# Reading a nanobody interface with chicken VSIG1

The starting design is a 126-residue nanobody that modelling cannot place with confidence on its target, the Ig-like V-type domain of chicken V-set and immunoglobulin domain-containing protein 1 (VSIG1).

Target sequence: VVVTVPEKTVNVKTGGNATLLCTYTSSQPLGNFFIQWSFYSAKESQLHTIYYYSEGQSYSYGEFKDRITAATSPGNASITISNMQPSDTGSYTCEVFSPQDDAGQSQKSVIVNVL

Starting nanobody: QVQLQESGGGLVQAGGSLRLSCAASGRTISDDTMGWYRQAPGKEREFVATILWIGSTLYADSVKGRFTISRDNAKNTVYLQMNSLKPEDTAVYYCAAASQAGFLSYYRRASAYDYWGQGTQVTVSS

The two are predicted to dock like this:
């Protein structure tokens, strides 16, 4: 699976929405596959899972609970995060994993600045 | 001290079933990614099944549809239900735990797991 993040930096105002674009392609039919977004806060020096998708079920976590809207179309792993705060500034990593197609770059990162 | 203790191995005829257990002590496994690996004589240790920290399950193609991984957080134990066993399933089966979540693509790598059990022998006769 090859993941593409076309916008490597996203700038948003406090209280605004951030759309993190992430698409993926596969050279063969995907079976079970997984989408994970992770957040790395420079202030806390910690990686957190904020969004997970598997088998038609999605979950959001922590400070991002109820703030994430995910794309539903095939090949699209993009998310929109509402009500961005300065503490949400950091690095967000999109990972799309399939056991049936584990070749290529399956993870890419977006830097989000909340001003 | 974190310890993982496998049990439930033994000798079974082809087509039979076994349930392996992995009891953990010294650590609560409810937030861990847990895995089963196996090693036949003269072969490298190979991935069998994983239950992710959020509860999703992943399987090697060779066991998909026959094996089921599950977790009982109240007993701090993970299980591997093995049905329709074949002689090629003969191996020492190992339980493993990862102490933190990581990227999903790493779950197949033995190096992603911090703790390992001593193993339990499974022998499937023809």
């Amino acid at each position: 699976v090859v993941v593409t993040v076309p916008e490597k930096t996203v700038n948003v105002k406090t209280g605004g929405n951030a759309t993190l674009l992430c698409t993926y392609t596969s050279s063969q039919p995907l079976g079970n596959f997984f989408i994970q977004w992770s957040f790395y806060s420079a202030k806390e020096s910690q990686l957190h899972t904020i969004y997970y998708y598997s088998e038609g079920q999605s979950y959001s976590y922590g400070e991002f609970k109820d703030r994430i809207t995910a794309a539903t179309s095939p090949g699209n792993a993009s998310i929109t995060i509402s009500n961005m705060q300065p503490s949400d500034t950091g690095s967000y990593t999109c990972e799309v994993f399939s056991p049936q197609d584990d070749a290529g770059q399956s993870q890419k990162s977006v830097i989000v600045n909340v001003l | 001290q974190v310890q993982l203790q496998e049990s439930g191995g033994g000798l079974v005829q082809a087509g039979g079933s076994l349930r392996l257990s992995c009891a953990a002590s010294g650590r609560t496994i409810s937030d861990d990614t847990m895995g089963w690996y196996r090693q036949a004589p003269g072969k490298e240790r190979e991935f069998v099944a994983t239950i992710l920290w959020i509860g999703s399950t992943l399987y090697a193609d060779s066991v998909k549809g026959r094996f089921t991984i599950s977790r009982d957080n109240a007993k701090n134990t993970v299980y591997l239900q093995m049905n329709s066993l074949k002689p090629e399933d003969t191996a020492v089966y190992y339980c493993a735990a990862a102490s933190q979540a990581g990227f999903l693509s790493y779950y197949r790598r033995a190096s992603a797991y911090d703790y390992w059990g001593q193993g339990t022998q499974v022998t499937v006769s023809s």

All structures here are computer models, and all outcomes are predicted from them rather than measured. Residues are numbered sequentially along each chain, not by an antibody scheme. Each design edits the best nanobody so far, called the reference, and is compared with it.

## 1. S105M

The binder's Ser105, in CDR3, has no reliable contacts to begin with. What does methionine do here?

The prediction is essentially unchanged. The nanobody's placement stays uncertain, and the start remains the reference.

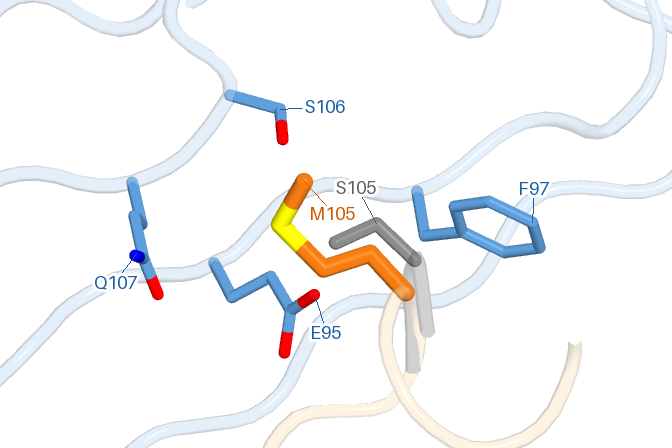
S105M, with the old side chain gray, the new one orange, and target Glu95, Phe97, Ser106 and Gln107 blue. These views use one predicted model apiece and draw its polar contacts as dashes; the discussion ignores those that don't recur across predictions.

## 2. I54W/S105Y

Neither Ile54 in CDR2 nor Ser105 in CDR3 has a defined partner. What if they become tryptophan and tyrosine?

The pair is expected to hurt and is dropped. No dependable pose emerges, so contacts cannot explain the loss.

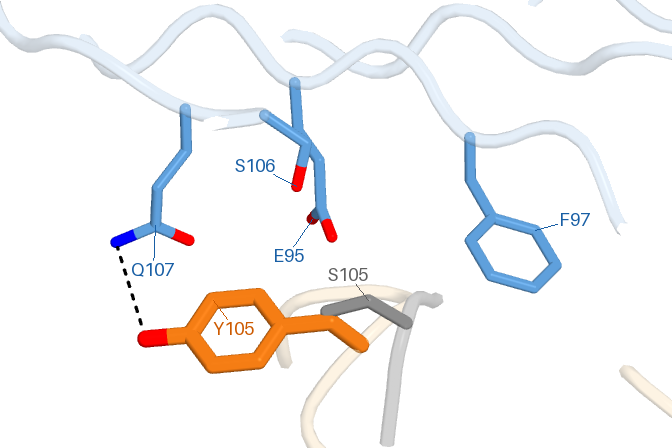
S105Y near target Glu95, Phe97, Ser106 and Gln107.

## 3. L104I

Leu104 in CDR3 also lacks assignable contacts. How does its isomer, isoleucine, compare?

The modelled interface improves, making this design the reference. The nanobody now takes a defined position, with Ile104 against target strand residues Phe34, Gln36, Tyr52 and Phe97, and a backbone hydrogen bond to Glu95. Branching closer to the backbone may fit this largely aromatic patch better or steady the loop.

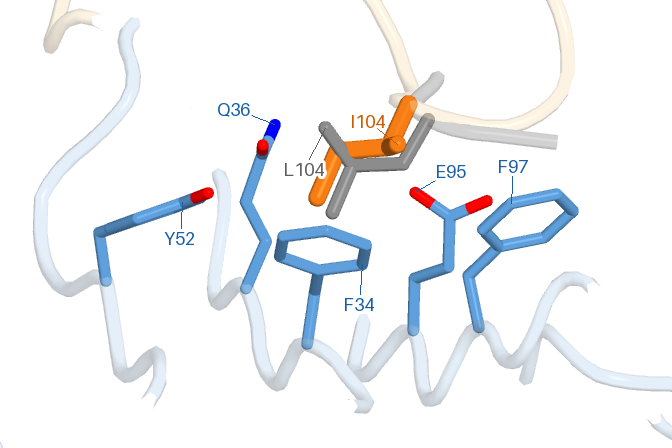
L104I among target Phe34, Gln36, Tyr52, Glu95 and Phe97.

## 4. F103S

Phe103 in CDR3 lies against target Leu47, Thr93, Glu95 and Gln107. What follows from changing it to serine?

A large loss is predicted, and the edit is discarded. The pose becomes uncertain again, probably because serine cannot cover the strand surface that the ring spans.

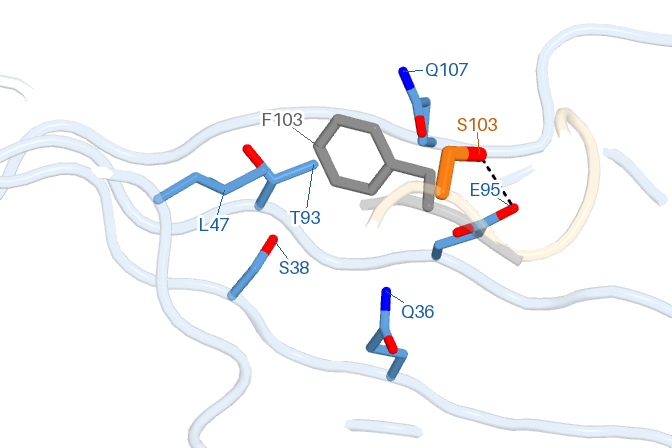
F103S with target Leu47, Thr93, Glu95 and Gln107.

## 5. S56D

Ser56 in CDR2 touches target Phe34 and hydrogen-bonds to Tyr52. How does aspartate fare?

It is predicted to stabilize the complex and joins L104I in the reference. Asp56 rests against target Phe34 and Tyr52 and hydrogen-bonds to both Tyr52 and Ser54. Its short carboxylate seems well placed to accept bonds from these hydroxyl-bearing residues.

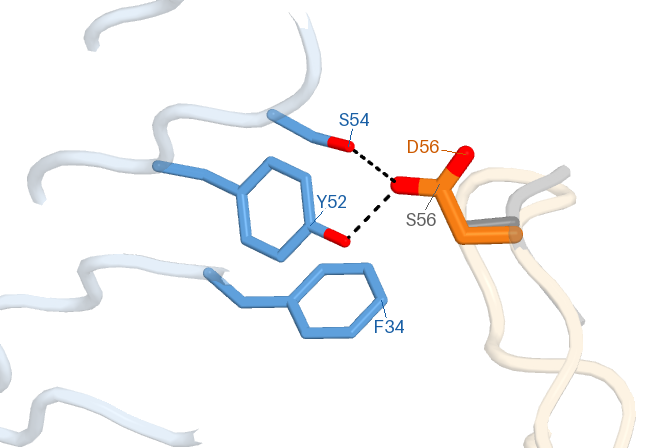
S56D beside target Phe34, Tyr52 and Ser54.

## 6. I104H/S105Y

The binder's Ile104 occupies the aromatic patch, while its Ser105 touches target Phe97 and bonds to Glu95 through backbone and side chain. What happens with histidine and tyrosine in their places?

The modelled interface deteriorates sharply, and neither edit is kept. No reliable pose remains. Polar histidine may suit the patch poorly, but its effect cannot be separated from the tyrosine's.

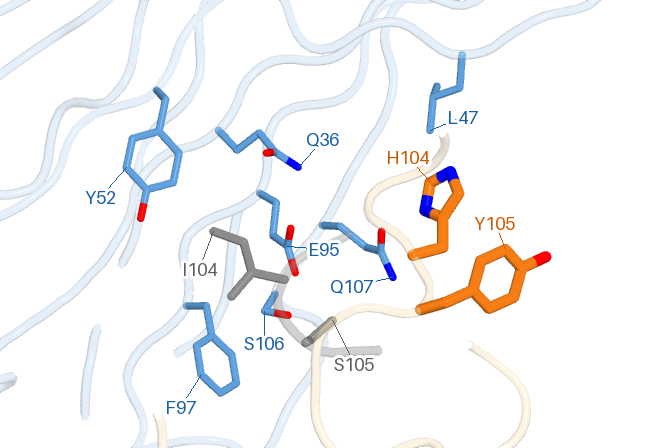
I104H/S105Y laid onto the earlier design's pose, with target Gln36, Tyr52, Glu95 and Phe97.

## 7. I104R

The binder's Ile104 contacts target Phe34, Gln36, Tyr52 and Phe97. What does arginine alone do there?

It is predicted to destabilize the complex severely, so isoleucine stays. The nanobody can no longer be placed with confidence, suggesting that a long, charged side chain is a poor match for this patch.

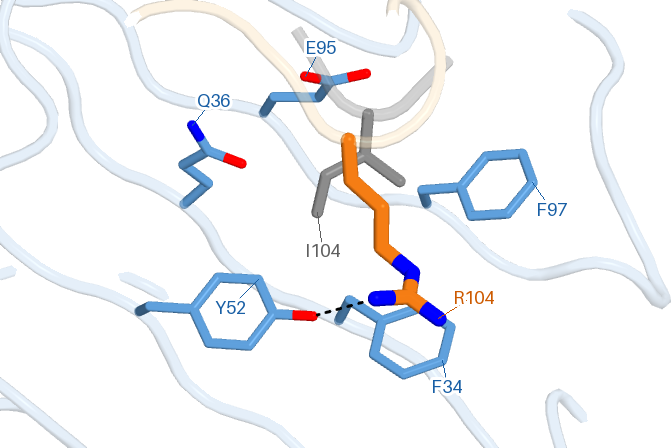
I104R among target Phe34, Gln36, Tyr52, Glu95 and Phe97.

## 8. Y106H

Tyr106 in CDR3 only grazes target Gln107. How does histidine compare?

The two designs are predicted to be about level, and the reference keeps tyrosine. Both His106 and the binder's Ser105 gain hydrogen bonds to target Gln107. These may do little more than replace bonds to water.

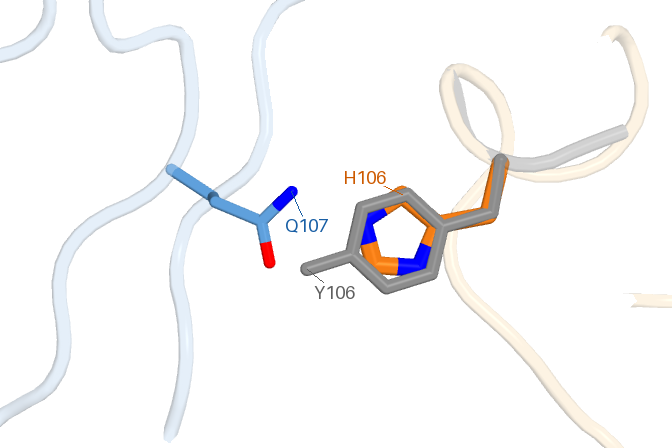
Y106H next to target Gln107.

## 9. R108Y

Arg108 in CDR3 leans on target Phe97 and forms a salt bridge with the target's loop residue Asp102. What is the effect of tyrosine?

The result is a predicted loss, so arginine is retained. Tyr108 touches target Phe97 and Pro99, but the salt bridge is gone. Elsewhere, binder Phe103 gains contact with target Ser38, and binder Ile104 a backbone hydrogen bond to Gln36. In CDR2, however, Ile54, Asp56 and Leu58 lose their packing against target Tyr59, Phe34 and Phe97, respectively. The missing charge pair and looser CDR2 plausibly outweigh the additions.

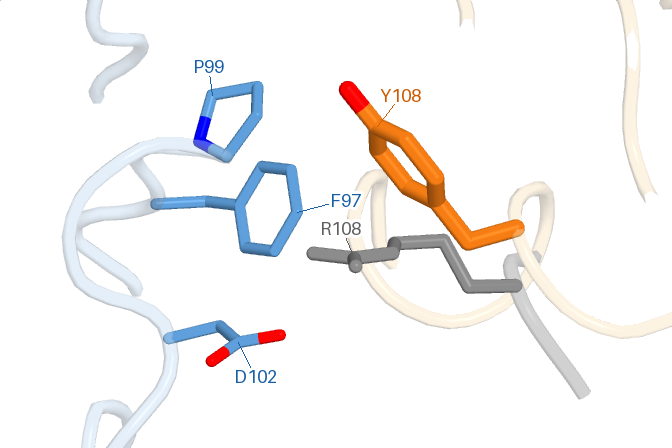
R108Y with target Phe97, Pro99 and Asp102.

## 10. F103H/R108H

The binder's Phe103 covers target Leu47, Thr93, Glu95 and Gln107, and its Arg108 meets Phe97 and Asp102. What if both become histidine?

Together the edits are expected to hurt badly, and both are set aside. The pose is no longer dependable. Histidine is more polar than phenylalanine and, unlike arginine, mostly uncharged, so either edit could contribute.

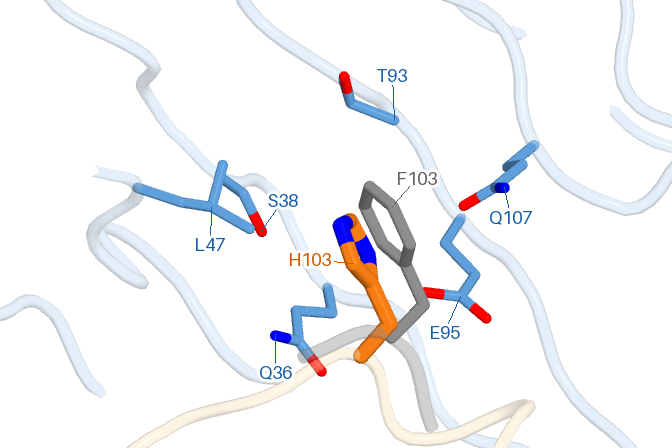
F103H with target Leu47, Thr93, Glu95 and Gln107.

## 11. D56R/T57L

In CDR2, Asp56 bonds to target Tyr52 and Ser54, while Thr57 just brushes Phe34. How do arginine and leucine fare in their places?

The predicted loss is large, leaving the reference unchanged. Arg56 keeps target Phe34 and Ser54 as partners and adds a salt bridge to Glu55, but loses Tyr52. Leu57 makes no lasting contact, and binder Ile54 parts from target Tyr59. The lost tyrosine contacts may matter more than the new bridge, though neither edit is isolated.

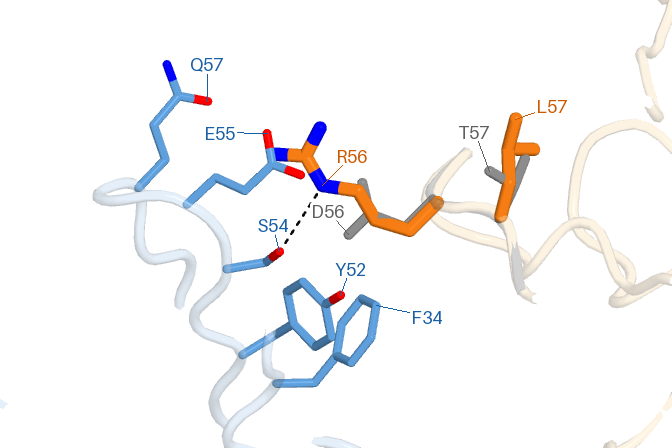
D56R/T57L near target Phe34, Tyr52, Ser54 and Glu55.

## 12. I54L/I104F

The binder's Ile54 sits against target Tyr52 and Tyr59, and its Ile104 on the aromatic patch. What comes of substituting leucine and phenylalanine, respectively?

This pair is predicted to destabilize the complex greatly and is not adopted. Leu54 still touches target Tyr52 but trades Tyr59 for Tyr61. Phe104 keeps isoleucine's partners and adds packing against target Glu95. The contacts alone do not explain so large a loss.

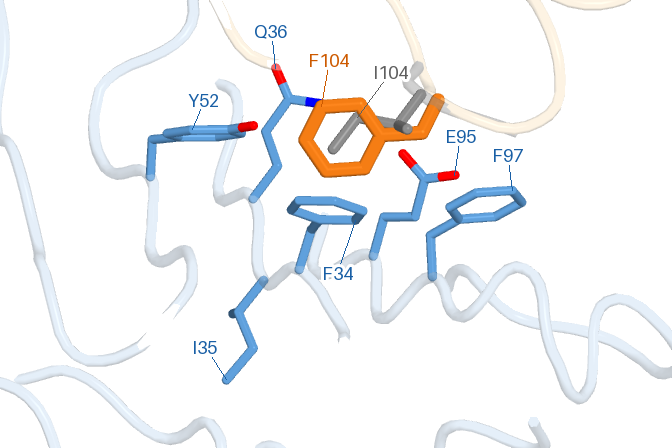
I104F among target Phe34, Gln36, Tyr52, Glu95 and Phe97.

## 13. D56E

The binder's Asp56 touches target Phe34 and Tyr52 and bonds to Tyr52 and Ser54. How does glutamate, one methylene longer, compare?

The modelled interface deteriorates markedly, so aspartate stays. Glu56 preserves the packing but loses the hydrogen bonds, and binder Ile54 again leaves target Tyr59. Since the charge is the same, reach and geometry are the likely cause.

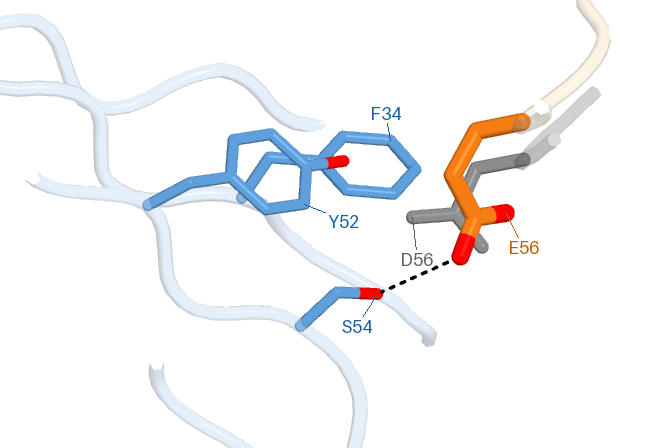
D56E beside target Phe34, Tyr52 and Ser54.

## 14. G102Q/S105R

In CDR3, Gly102 makes a backbone hydrogen bond to target Gln36, and Ser105 engages target Glu95 and Phe97. What happens with glutamine and arginine in their places?

A gain is predicted, and this design becomes the reference. Gln102 keeps the backbone bond. Arg105 retains the Phe97 contact and the backbone bond to Glu95, though not serine's side-chain bond, and binder Ile104 now also presses against Glu95. The loop may settle more snugly, but neither edit can be credited alone.

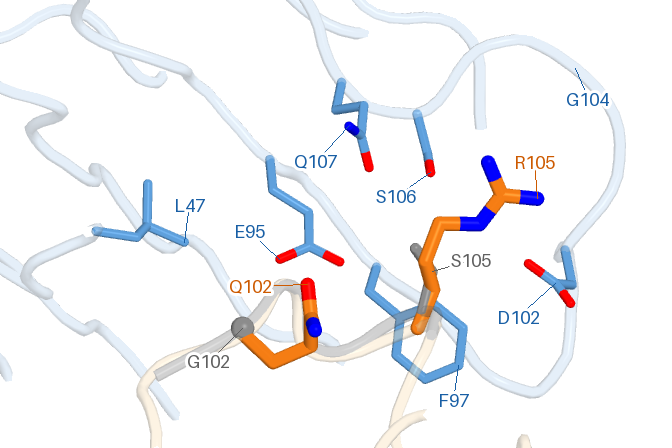
G102Q/S105R with target Leu47, Glu95, Phe97, Asp102 and Gln107.

## 15. D56R/Q102L

The binder's Asp56 bonds to target Tyr52 and Ser54, and its Gln102 has a backbone bond to Gln36. What if they become arginine and leucine?

These edits are expected to hurt greatly, and the reference stands. The nanobody's placement turns uncertain. Losing aspartate's hydrogen bonds would fit the other results at position 56, although Leu102 may share the responsibility.

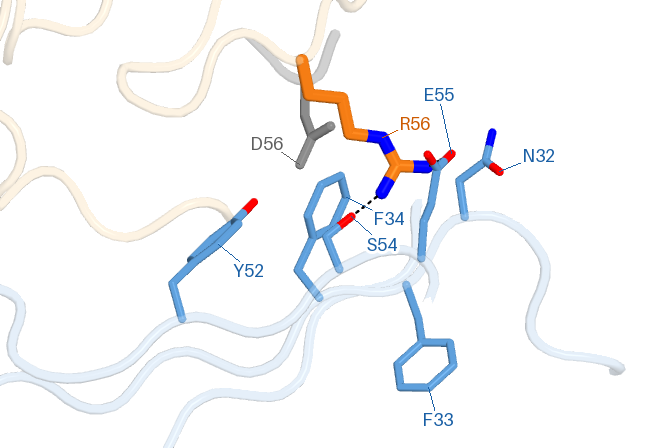
D56R near target Phe34, Tyr52, Ser54 and Glu55.

## What the target favors

The best design is number 14, carrying S56D/G102Q/L104I/S105R. It represents a large predicted gain over the start, with an interface modelled at moderate confidence.

Final nanobody: QVQLQESGGGLVQAGGSLRLSCAASGRTISDDTMGWYRQAPGKEREFVATILWIGDTLYADSVKGRFTISRDNAKNTVYLQMNSLKPEDTAVYYCAAASQAQFIRYYRRASAYDYWGQGTQVTVSS

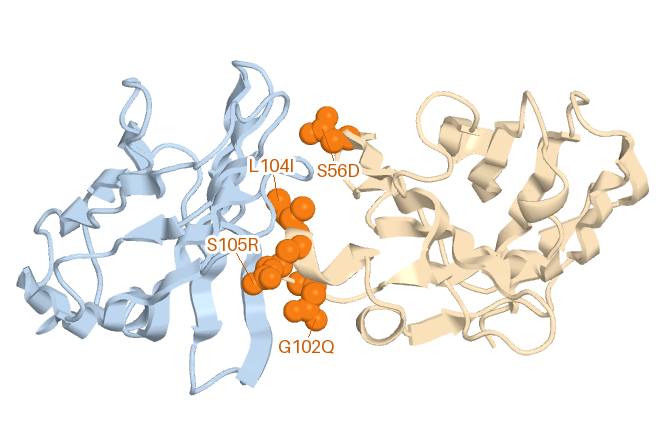
The final complex, with the target pale blue, the binder pale orange and side chains that differ from the start as orange spheres.

The predictions favor a binder that covers the target's strands with CDR3 and CDR2. In CDR3, they prefer phenylalanine at 103, isoleucine at 104 on the aromatic patch, and arginine at 108 to pair with target Asp102. Positions 102 and 105 supply backbone hydrogen bonds, with glutamine and arginine favored as a pair.

In CDR2, the preferred residue at 56 is aspartate, which bonds to target Tyr52 and Ser54. Around it, binder Leu52, Trp53 and Ile54 gather on target Tyr52, and binder Leu58 meets target Phe34 and Phe97, though no design isolates their contributions.

The predictions argue against a small polar residue at 103, arginine or even leucine at 104, a longer side chain at 56, and giving up the positive charge at 108. Added contacts alone do not ensure a predicted gain: on this surface, side-chain shape and reach appear to count for more.